Q: The starting design is a 66-residue minibinder against a Bacteroidota transposase IS200-like domain-containing protein. How does it sit?

Target: MLMEKKEFYRKNLPHLQIQGQTFFVTWLLAGVHSNREFSELKMEFERIIYQIKEKSNNKKKDLKEASNKYFLEFDKKLNTLKSGKHFMKKPEVAKAVADSIHYWDNKRIDLYCYCIMSNHVHAVFTVFEKDETGSSIFLQDIMQSIKNFSARGCNKLLGLKGQFWHHESYDRLIRDREELYRIICYVLDNPIKAGLCKERKDWRWSYINPEYNEFM

Starting design: SREELIKELEYQVSGNGKEPIPGSILILIDGLSNEEIKKAIEKVKELQAGSKDLSEFLILDRLINV

Folding the sequences together gives this model.
């Protein structure tokens, strides 16, 4: 087990590259997170940050750990939430979301992977520095485009109006190859951990770039 | 001055004063040195250049890793 992980790790790291700014992004349906449970998580996070500010001997390390823990607990709550909106359980809705992500692949982003859960999406991609006109490309513009395009399509499919996505995304800059490897695995394993499938290849709404298919 | 640096960073993280600043971000700003605040201002300006719809989590990431 440990030997297999080290061999796989060594064998695959040369194939993963950080090309400019690479992001791990999570976005979720509007209103899917209950105000009380998620507010309590946020308040606890702020309390922990305050304690680190006042007491920690290694503030930046402790802040990074607290931020990671907050995200993992937030994602765990999303994956176990039975109430609220679960529109992406419908294949036509999940497909509209997948199409909105793929639209920018090889145009504005290098798409590595994603998974579409019933109520949220995880994706990993590198954002190109410039578009075809020489203008800088920013993550927020990519996310606005994906969210706006998919929201229109999904609302039409569902006969709904109004806000489809929560207005914020949970974004994180990926800084090295080891982090990129762990996050790709996190994304591809998310449906397994949520009990939706047994193997990575079994979740229809997971994607891995063919250049990295050894992750499957 | 430190007061001026904090005021500038708060202006940037609030989308040029348009949005309330989350408590998590305020707490982090208080913990930064003046040199870190200067770096943070530059990093947040990069995030804002294309869009005013800034993510709280992306701002947190920039402030933690300044």
């Amino acid at each position: 087990m440990l030997m297999e992980k080290k061999e796989f790790y060594r064998k695959n790291l040369p194939h993963l590259q950080i090309q400019g700014q690479t992001f791990f992004v999570t976005w979720l349906l509007a209103g899917v997170h209950s105000n009380r449970e998620f507010s309590e998580l946020k308040m606890e996070f702020e309390r922990i940050i305050y304690q680190i500010k006042e007491k920690s001997n290694n503030k930046k390390k402790d802040l990074k750990e607290a931020s990671n823990k907050y995200f993992l607990e937030f994602d765990k709550k999303l994956n176990t939430l039975k109430s609220g909106k679960h529109f992406m359980k419908k294949p036509e809705v999940a497909k509209a979301v997948a199409d909105s992500i793929h639209y920018w692949d090889n145009k504005r982003i290098d798409l590595y992977c994603y998974c579409i859960m019933s109520n949220h999406v995880h994706a990993v991609f590198t954002v190109f520095e410039k578009d075809e006109t020489g203008s800088s490309i920013f993550l927020q513009d990519i996310m606005q485009s994906i969210k706006n395009f998919s929201a229109r399509g999904c609302n039409k499919l569902l006969g709904l109006k109004g806000q489809f996505w929560h207005h914020e995304s949970y974004d994180r800059l990926i800084r090295d190859r080891e982090e990129l490897y762990r996050i790709i695995c996190y994304v591809l394993d998310n449906p397994i951990k949520a009990g939706l499938c047994k193997e990575r290849k079994d979740w229809r709404w997971s994607y891995i770039n063919p250049e990295y298919n050894e992750f499957m | 001055s430190r007061e001026e640096l904090i005021k500038e960073l708060e202006y940037q993280v609030s989308g040029n004063g348009k949005e309330p600043i989350p408590g998590s971000i305020l707490i982090l700003i208080d913990g930064l040195s003046n040199e870190e605040i200067k770096k943070a201002i530059e990093k947040v300006k990069e995030l804002q250049a294309g869009s005013k719809d800034l993510s709280e989590f992306l701002i947190l990431d920039r402030l933690i890793n300044v």

A: All structures and outcomes here are predictions, untested by experiment. The binder's second helix lies against the target's helical Ile49, Tyr50 and Lys53. Its fourth helix spans the target's Phe45, Leu63 and Tyr70 and a strand carrying Tyr170 and Asp171.

Q: What happens with alanine in place of the binder's Gly31, leucine in place of Gly50 and valine in place of Ser51?

A: A large predicted loss. In the parent, the best design so far, both glycines only graze the target, while Ser51 rests on target Gln140. The mutant cannot be placed reliably, and no single mutation can be blamed.

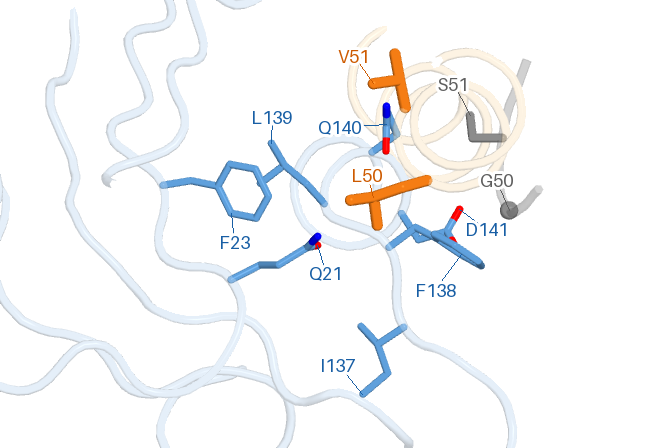
Leucine in place of Gly50 and valine in place of Ser51, overlaid on the parent's pose near target Phe138, Gln140 and Asp141, with old side chains gray, new ones orange and target residues blue. These views use one predicted model apiece and draw its polar contacts as dashes; the text follows the consensus of the predictions, so the two can differ.

Q: And aspartate in place of Ile27?

A: It is predicted to be harmful. Ile27 nestles against target Ile49, Tyr50 and Lys53, whereas the mutant has no dependable placement. A short, charged side chain probably suits this largely nonpolar patch poorly.

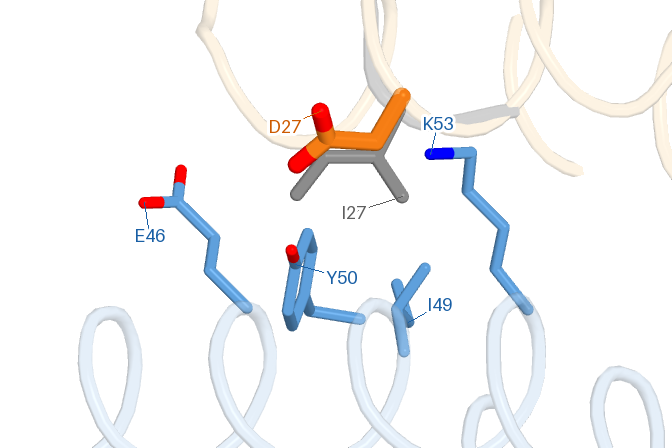
Aspartate in place of Ile27, overlaid on the parent's pose near target Ile49, Tyr50 and Lys53.

Q: What about phenylalanine in place of Ser55?

A: It comes out behind in the prediction. This loop serine hydrogen-bonds to target Asp171 and the backbone of target Ser169. A bulky ring cannot replace those bonds, which may explain why the mutant's position is uncertain.

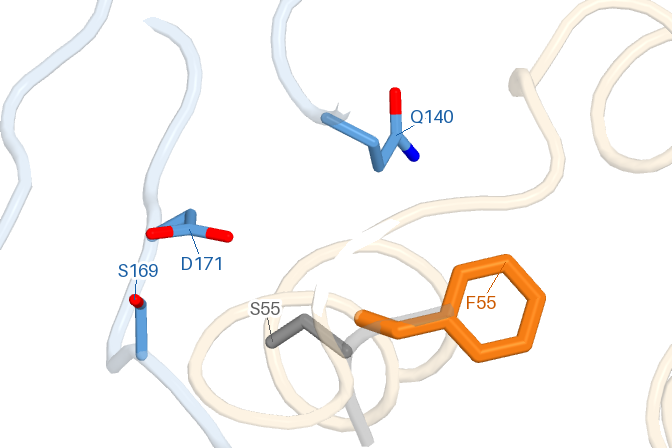
Phenylalanine in place of Ser55, overlaid on the parent's pose near target Ser169 and Asp171.

Q: Methionine in place of Gly31?

A: The modelled interaction gets much stronger. Glycine, in the second helix, only brushes target Lys53, while methionine lies against target Lys53, Lys59 and Leu63. Its flexible, nonpolar chain plausibly fills space between the leucine and the lysines' hydrocarbon stems. This mutant becomes the parent.

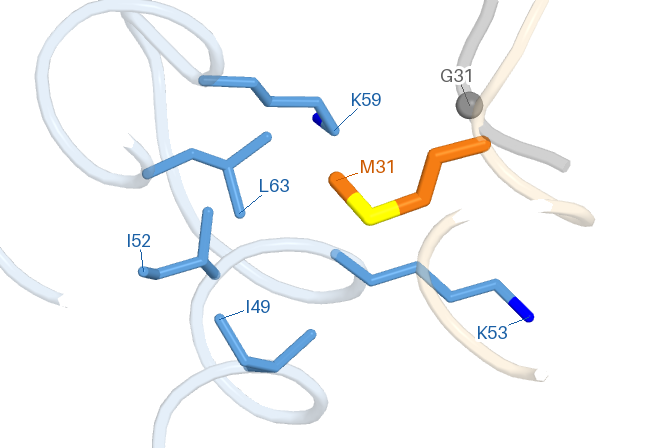
Methionine in place of Gly31, with target Lys53, Lys59 and Leu63.

Q: How about glutamine in place of Gly23, valine in place of Leu58 and serine in place of Ile64?

A: Together they give a predicted gain. Gln23 leans on target Glu46, which glycine hardly reaches. In the fourth helix, Val58 keeps leucine's contacts with target Tyr170 and Asp171, while Ser64 retains target Leu63 but loses Lys64. The binder's Asp61 also gains a hydrogen bond to the backbone of target Leu173. This comparison cannot apportion credit, and all three mutations carry forward.

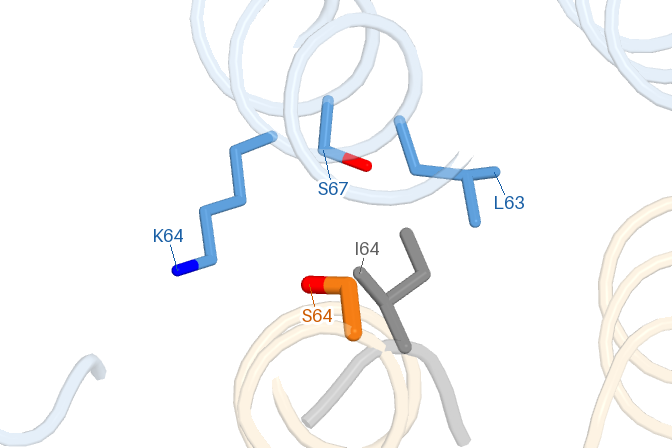
Serine in place of Ile64, with target Leu63, Lys64 and Ser67.

Q: Methionine in place of Asp30, with asparagine in place of both Met31 and Gly50?

A: These are predicted to weaken binding greatly, leaving no trustworthy arrangement. They remove Asp30's salt bridge to target Lys53 and make position 31 shorter and polar; Gly50 has little contact to lose. Giving up Met31 is a plausible cause, though it is not isolated here.

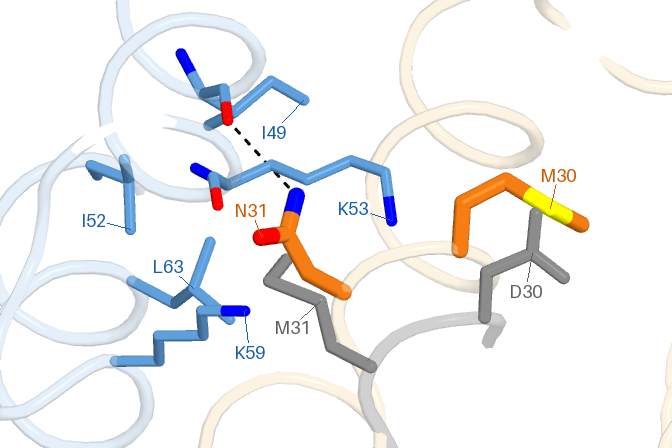
Asparagine in place of Met31 and methionine in place of Asp30, with target Ile52, Lys53, Lys59 and Leu63.

Q: What does leucine in place of Val58 do alone?

A: It falls far behind in the prediction. Valine touches target Tyr170 and Asp171, but leucine keeps only Asp171, and the binder's Glu56 loses its hold on target Tyr70. The smaller valine seems to seat this helix better, suggesting that it contributes to the earlier three-mutation gain.

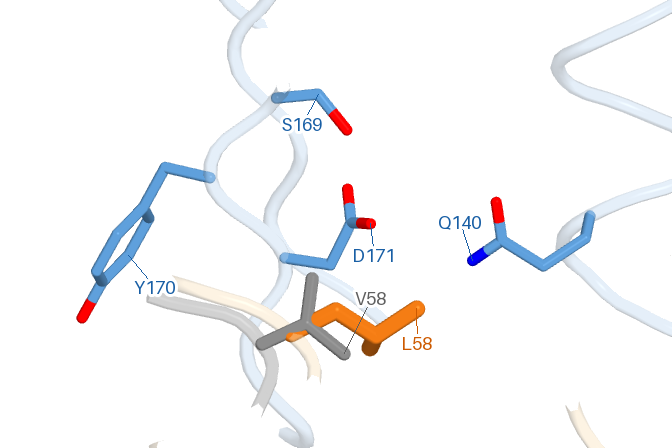
Leucine in place of Val58, with target Tyr170 and Asp171.

Q: And leucine in place of Glu56?

A: The modelled interaction gets much weaker. Glu56, in the fourth helix, forms a salt bridge with target Lys42 and a hydrogen bond with target Tyr70. Leucine's side chain can make neither, probably explaining why no convincing complex emerges.

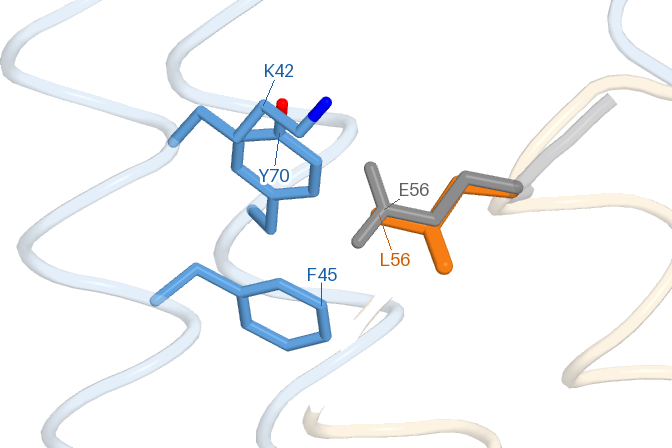
Leucine in place of Glu56, with target Lys42, Phe45 and Tyr70.

Q: Phenylalanine in place of Leu28, isoleucine in place of Asp30 and leucine in place of Val58?

A: The set is predicted to be very harmful, and its placement is unresolved. It enlarges a residue that skims target Ile49, removes the salt bridge to target Lys53, and includes Leu58, already unfavorable alone. The separate effects at positions 28 and 30 remain unknown.

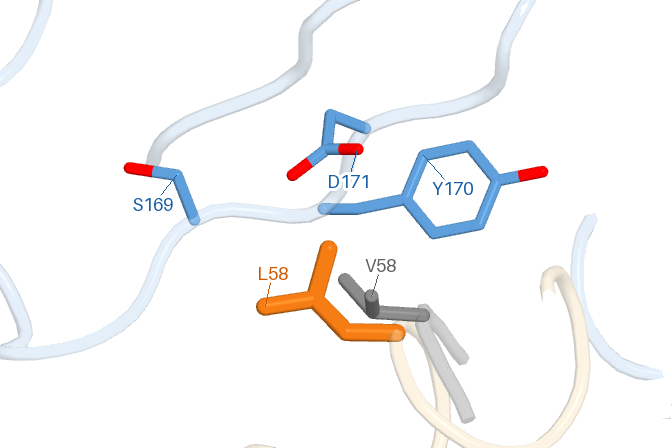
Leucine in place of Val58, with target Ser169, Tyr170 and Asp171.

Q: What of proline in place of Ser24, methionine in place of Glu36 and leucine in place of Glu56?

A: A large predicted loss, with no reliable docking. Ser24 sits against target Phe45, and proline might disturb its helix. The other mutations remove salt bridges to target Lys60 and Lys42. Leu56 could account for the result by itself.

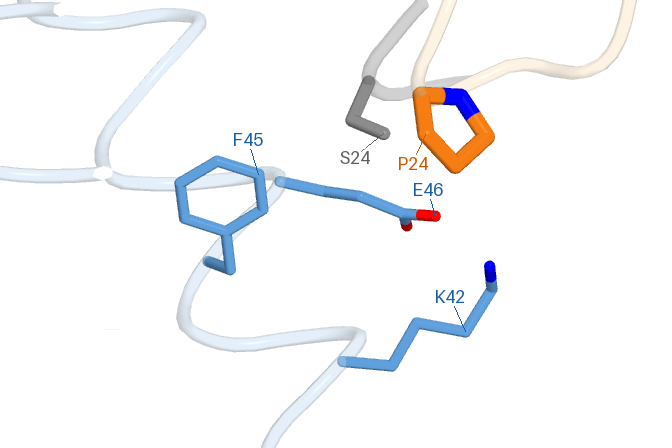
Proline in place of Ser24, overlaid on the parent's pose near target Lys42, Phe45 and Glu46.

Q: Isoleucine in place of both Val58 and Arg62, plus aspartate in place of Asn65?

A: This mutant comes out far behind in the prediction. The binder shifts, with Ile58 leaving target Tyr170 and reaching target Phe23 and Arg172. Arg62's salt bridge to target Asp171 disappears, while Asp65 pairs with target Lys64 and Arg175. The new contacts apparently do not compensate for the altered seating.

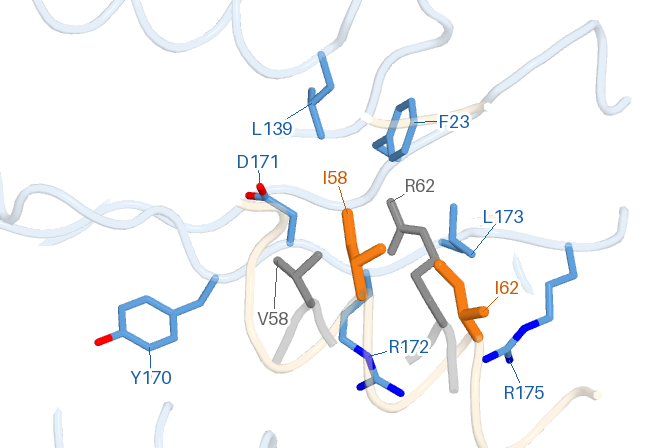
Isoleucine in place of both Val58 and Arg62, with target Phe23, Tyr170, Asp171 and Leu173.

Q: Serine in place of Asp53?

A: It is predicted to be harmless, about level with the parent. Aspartate rests against target His167, while serine just grazes target Glu168, so this loop contact seems to matter little. The parent keeps Asp53.

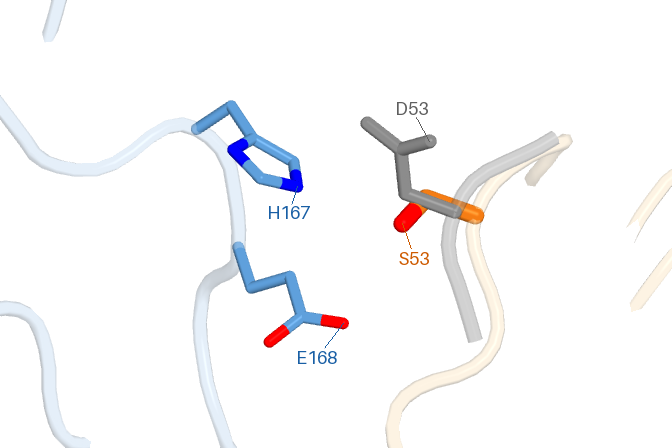
Serine in place of Asp53, with target His167 and Glu168.

Q: How do threonine in place of Ile27, histidine in place of Phe57 and phenylalanine in place of Val66 fare?

A: They are predicted to weaken binding sharply, and the mutant's position is unclear. In the parent, Phe57 sits among target Tyr70, Phe71, Phe74 and Tyr170, and Val66's backbone hydrogen-bonds to target Lys60. Making both Ile27 and Phe57 more polar probably undermines two hydrophobic patches, though the effects cannot be separated.

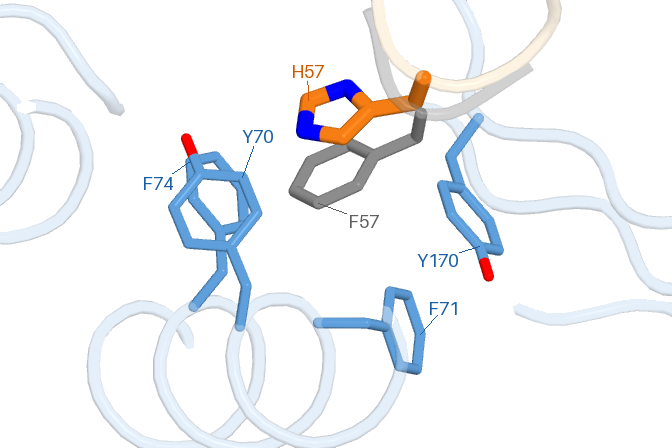
Histidine in place of Phe57, with target Tyr70, Phe71, Phe74 and Tyr170.

Q: And isoleucine in place of Ser64?

A: Restoring this starting residue is predicted to be helpful. Serine touches only target Leu63; isoleucine adds contact with target Lys64, and its backbone hydrogen-bonds to target Lys60. The larger nonpolar side chain probably covers this helix better, so the earlier gain may come despite Ser64. This mutant becomes the parent.

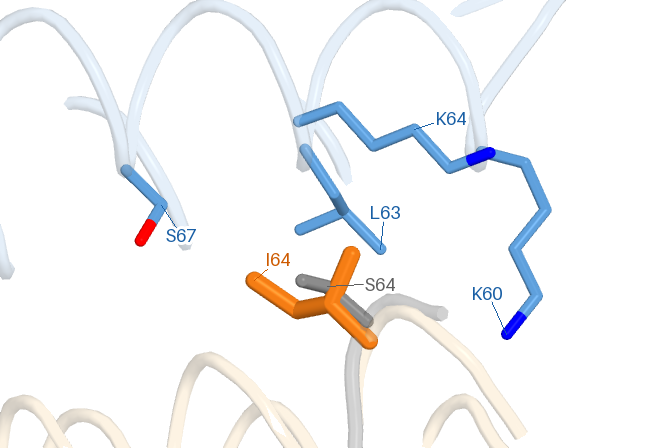
Isoleucine in place of Ser64, with target Lys60, Leu63 and Lys64.

Q: Alanine in place of Leu28?

A: The predicted loss is large. In this parent, Leu28 presses against target Leu63. Alanine makes no lasting contact, and the binder's Leu60 also loses target Tyr70. Leucine's bulk may therefore support packing beyond its own contact.

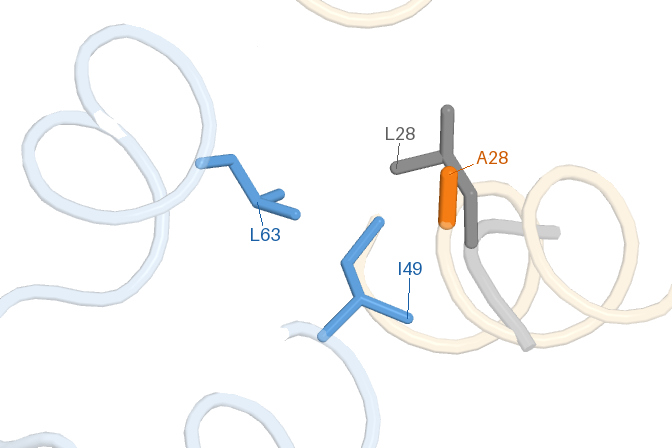
Alanine in place of Leu28, with target Ile49 and Leu63.

Q: What about leucine in place of Phe57?

A: The modelled interaction gets far weaker. Leucine keeps target Tyr70 and Tyr170 and adds Ser67, but no longer reaches target Phe71 or Phe74. The binder's Glu56 also loses its hydrogen bond to target Tyr70. This aromatic cluster seems to need the ring's reach and shape as well as its nonpolar character.

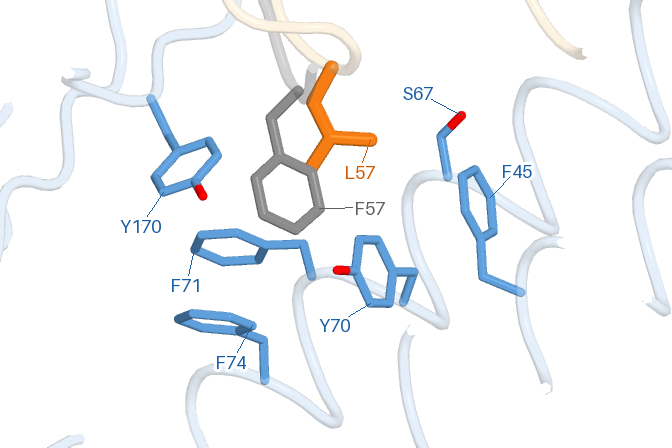
Leucine in place of Phe57, with target Tyr70, Phe71, Phe74 and Tyr170.

Q: Which design is best overall?

A: The mutant with Ile64 restored, which has a confidently modelled interface and comes out far ahead of the start in the prediction. It carries glutamine in place of Gly23, methionine in place of Gly31 and valine in place of Leu58.

Its sequence: SREELIKELEYQVSGNGKEPIPQSILILIDMLSNEEIKKAIEKVKELQAGSKDLSEFVILDRLINV

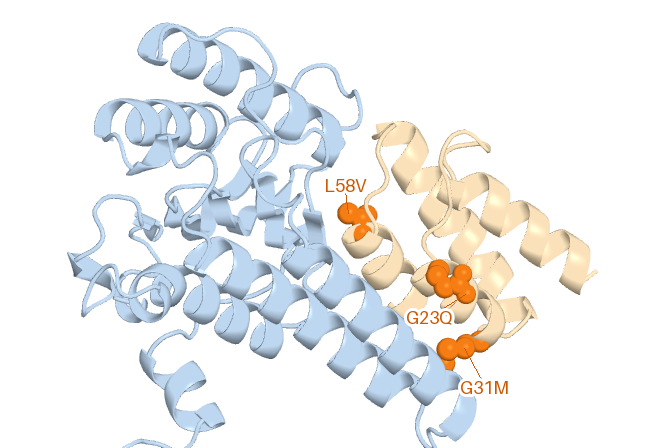
The whole final complex, with the target pale blue, the binder pale orange and side chains that differ from the start as orange spheres.

Q: What does this target want from a binder?

A: The predictions favor substantial nonpolar side chains against the target's helices, supplied by the binder's Ile27, Leu28, Met31 and Ile64. They also favor an aromatic ring at position 57, compact valine at 58 against the target's strand, glutamate at 56 to pair with target Lys42 and Tyr70, and small, polar serine at 55. Position 53 tolerates serine, while Gln23's own contribution is unresolved.

They disfavor a negative charge at binder position 27, trimming Leu28 to alanine, a bulky ring at 55, and leucine at 56, 57 or 58.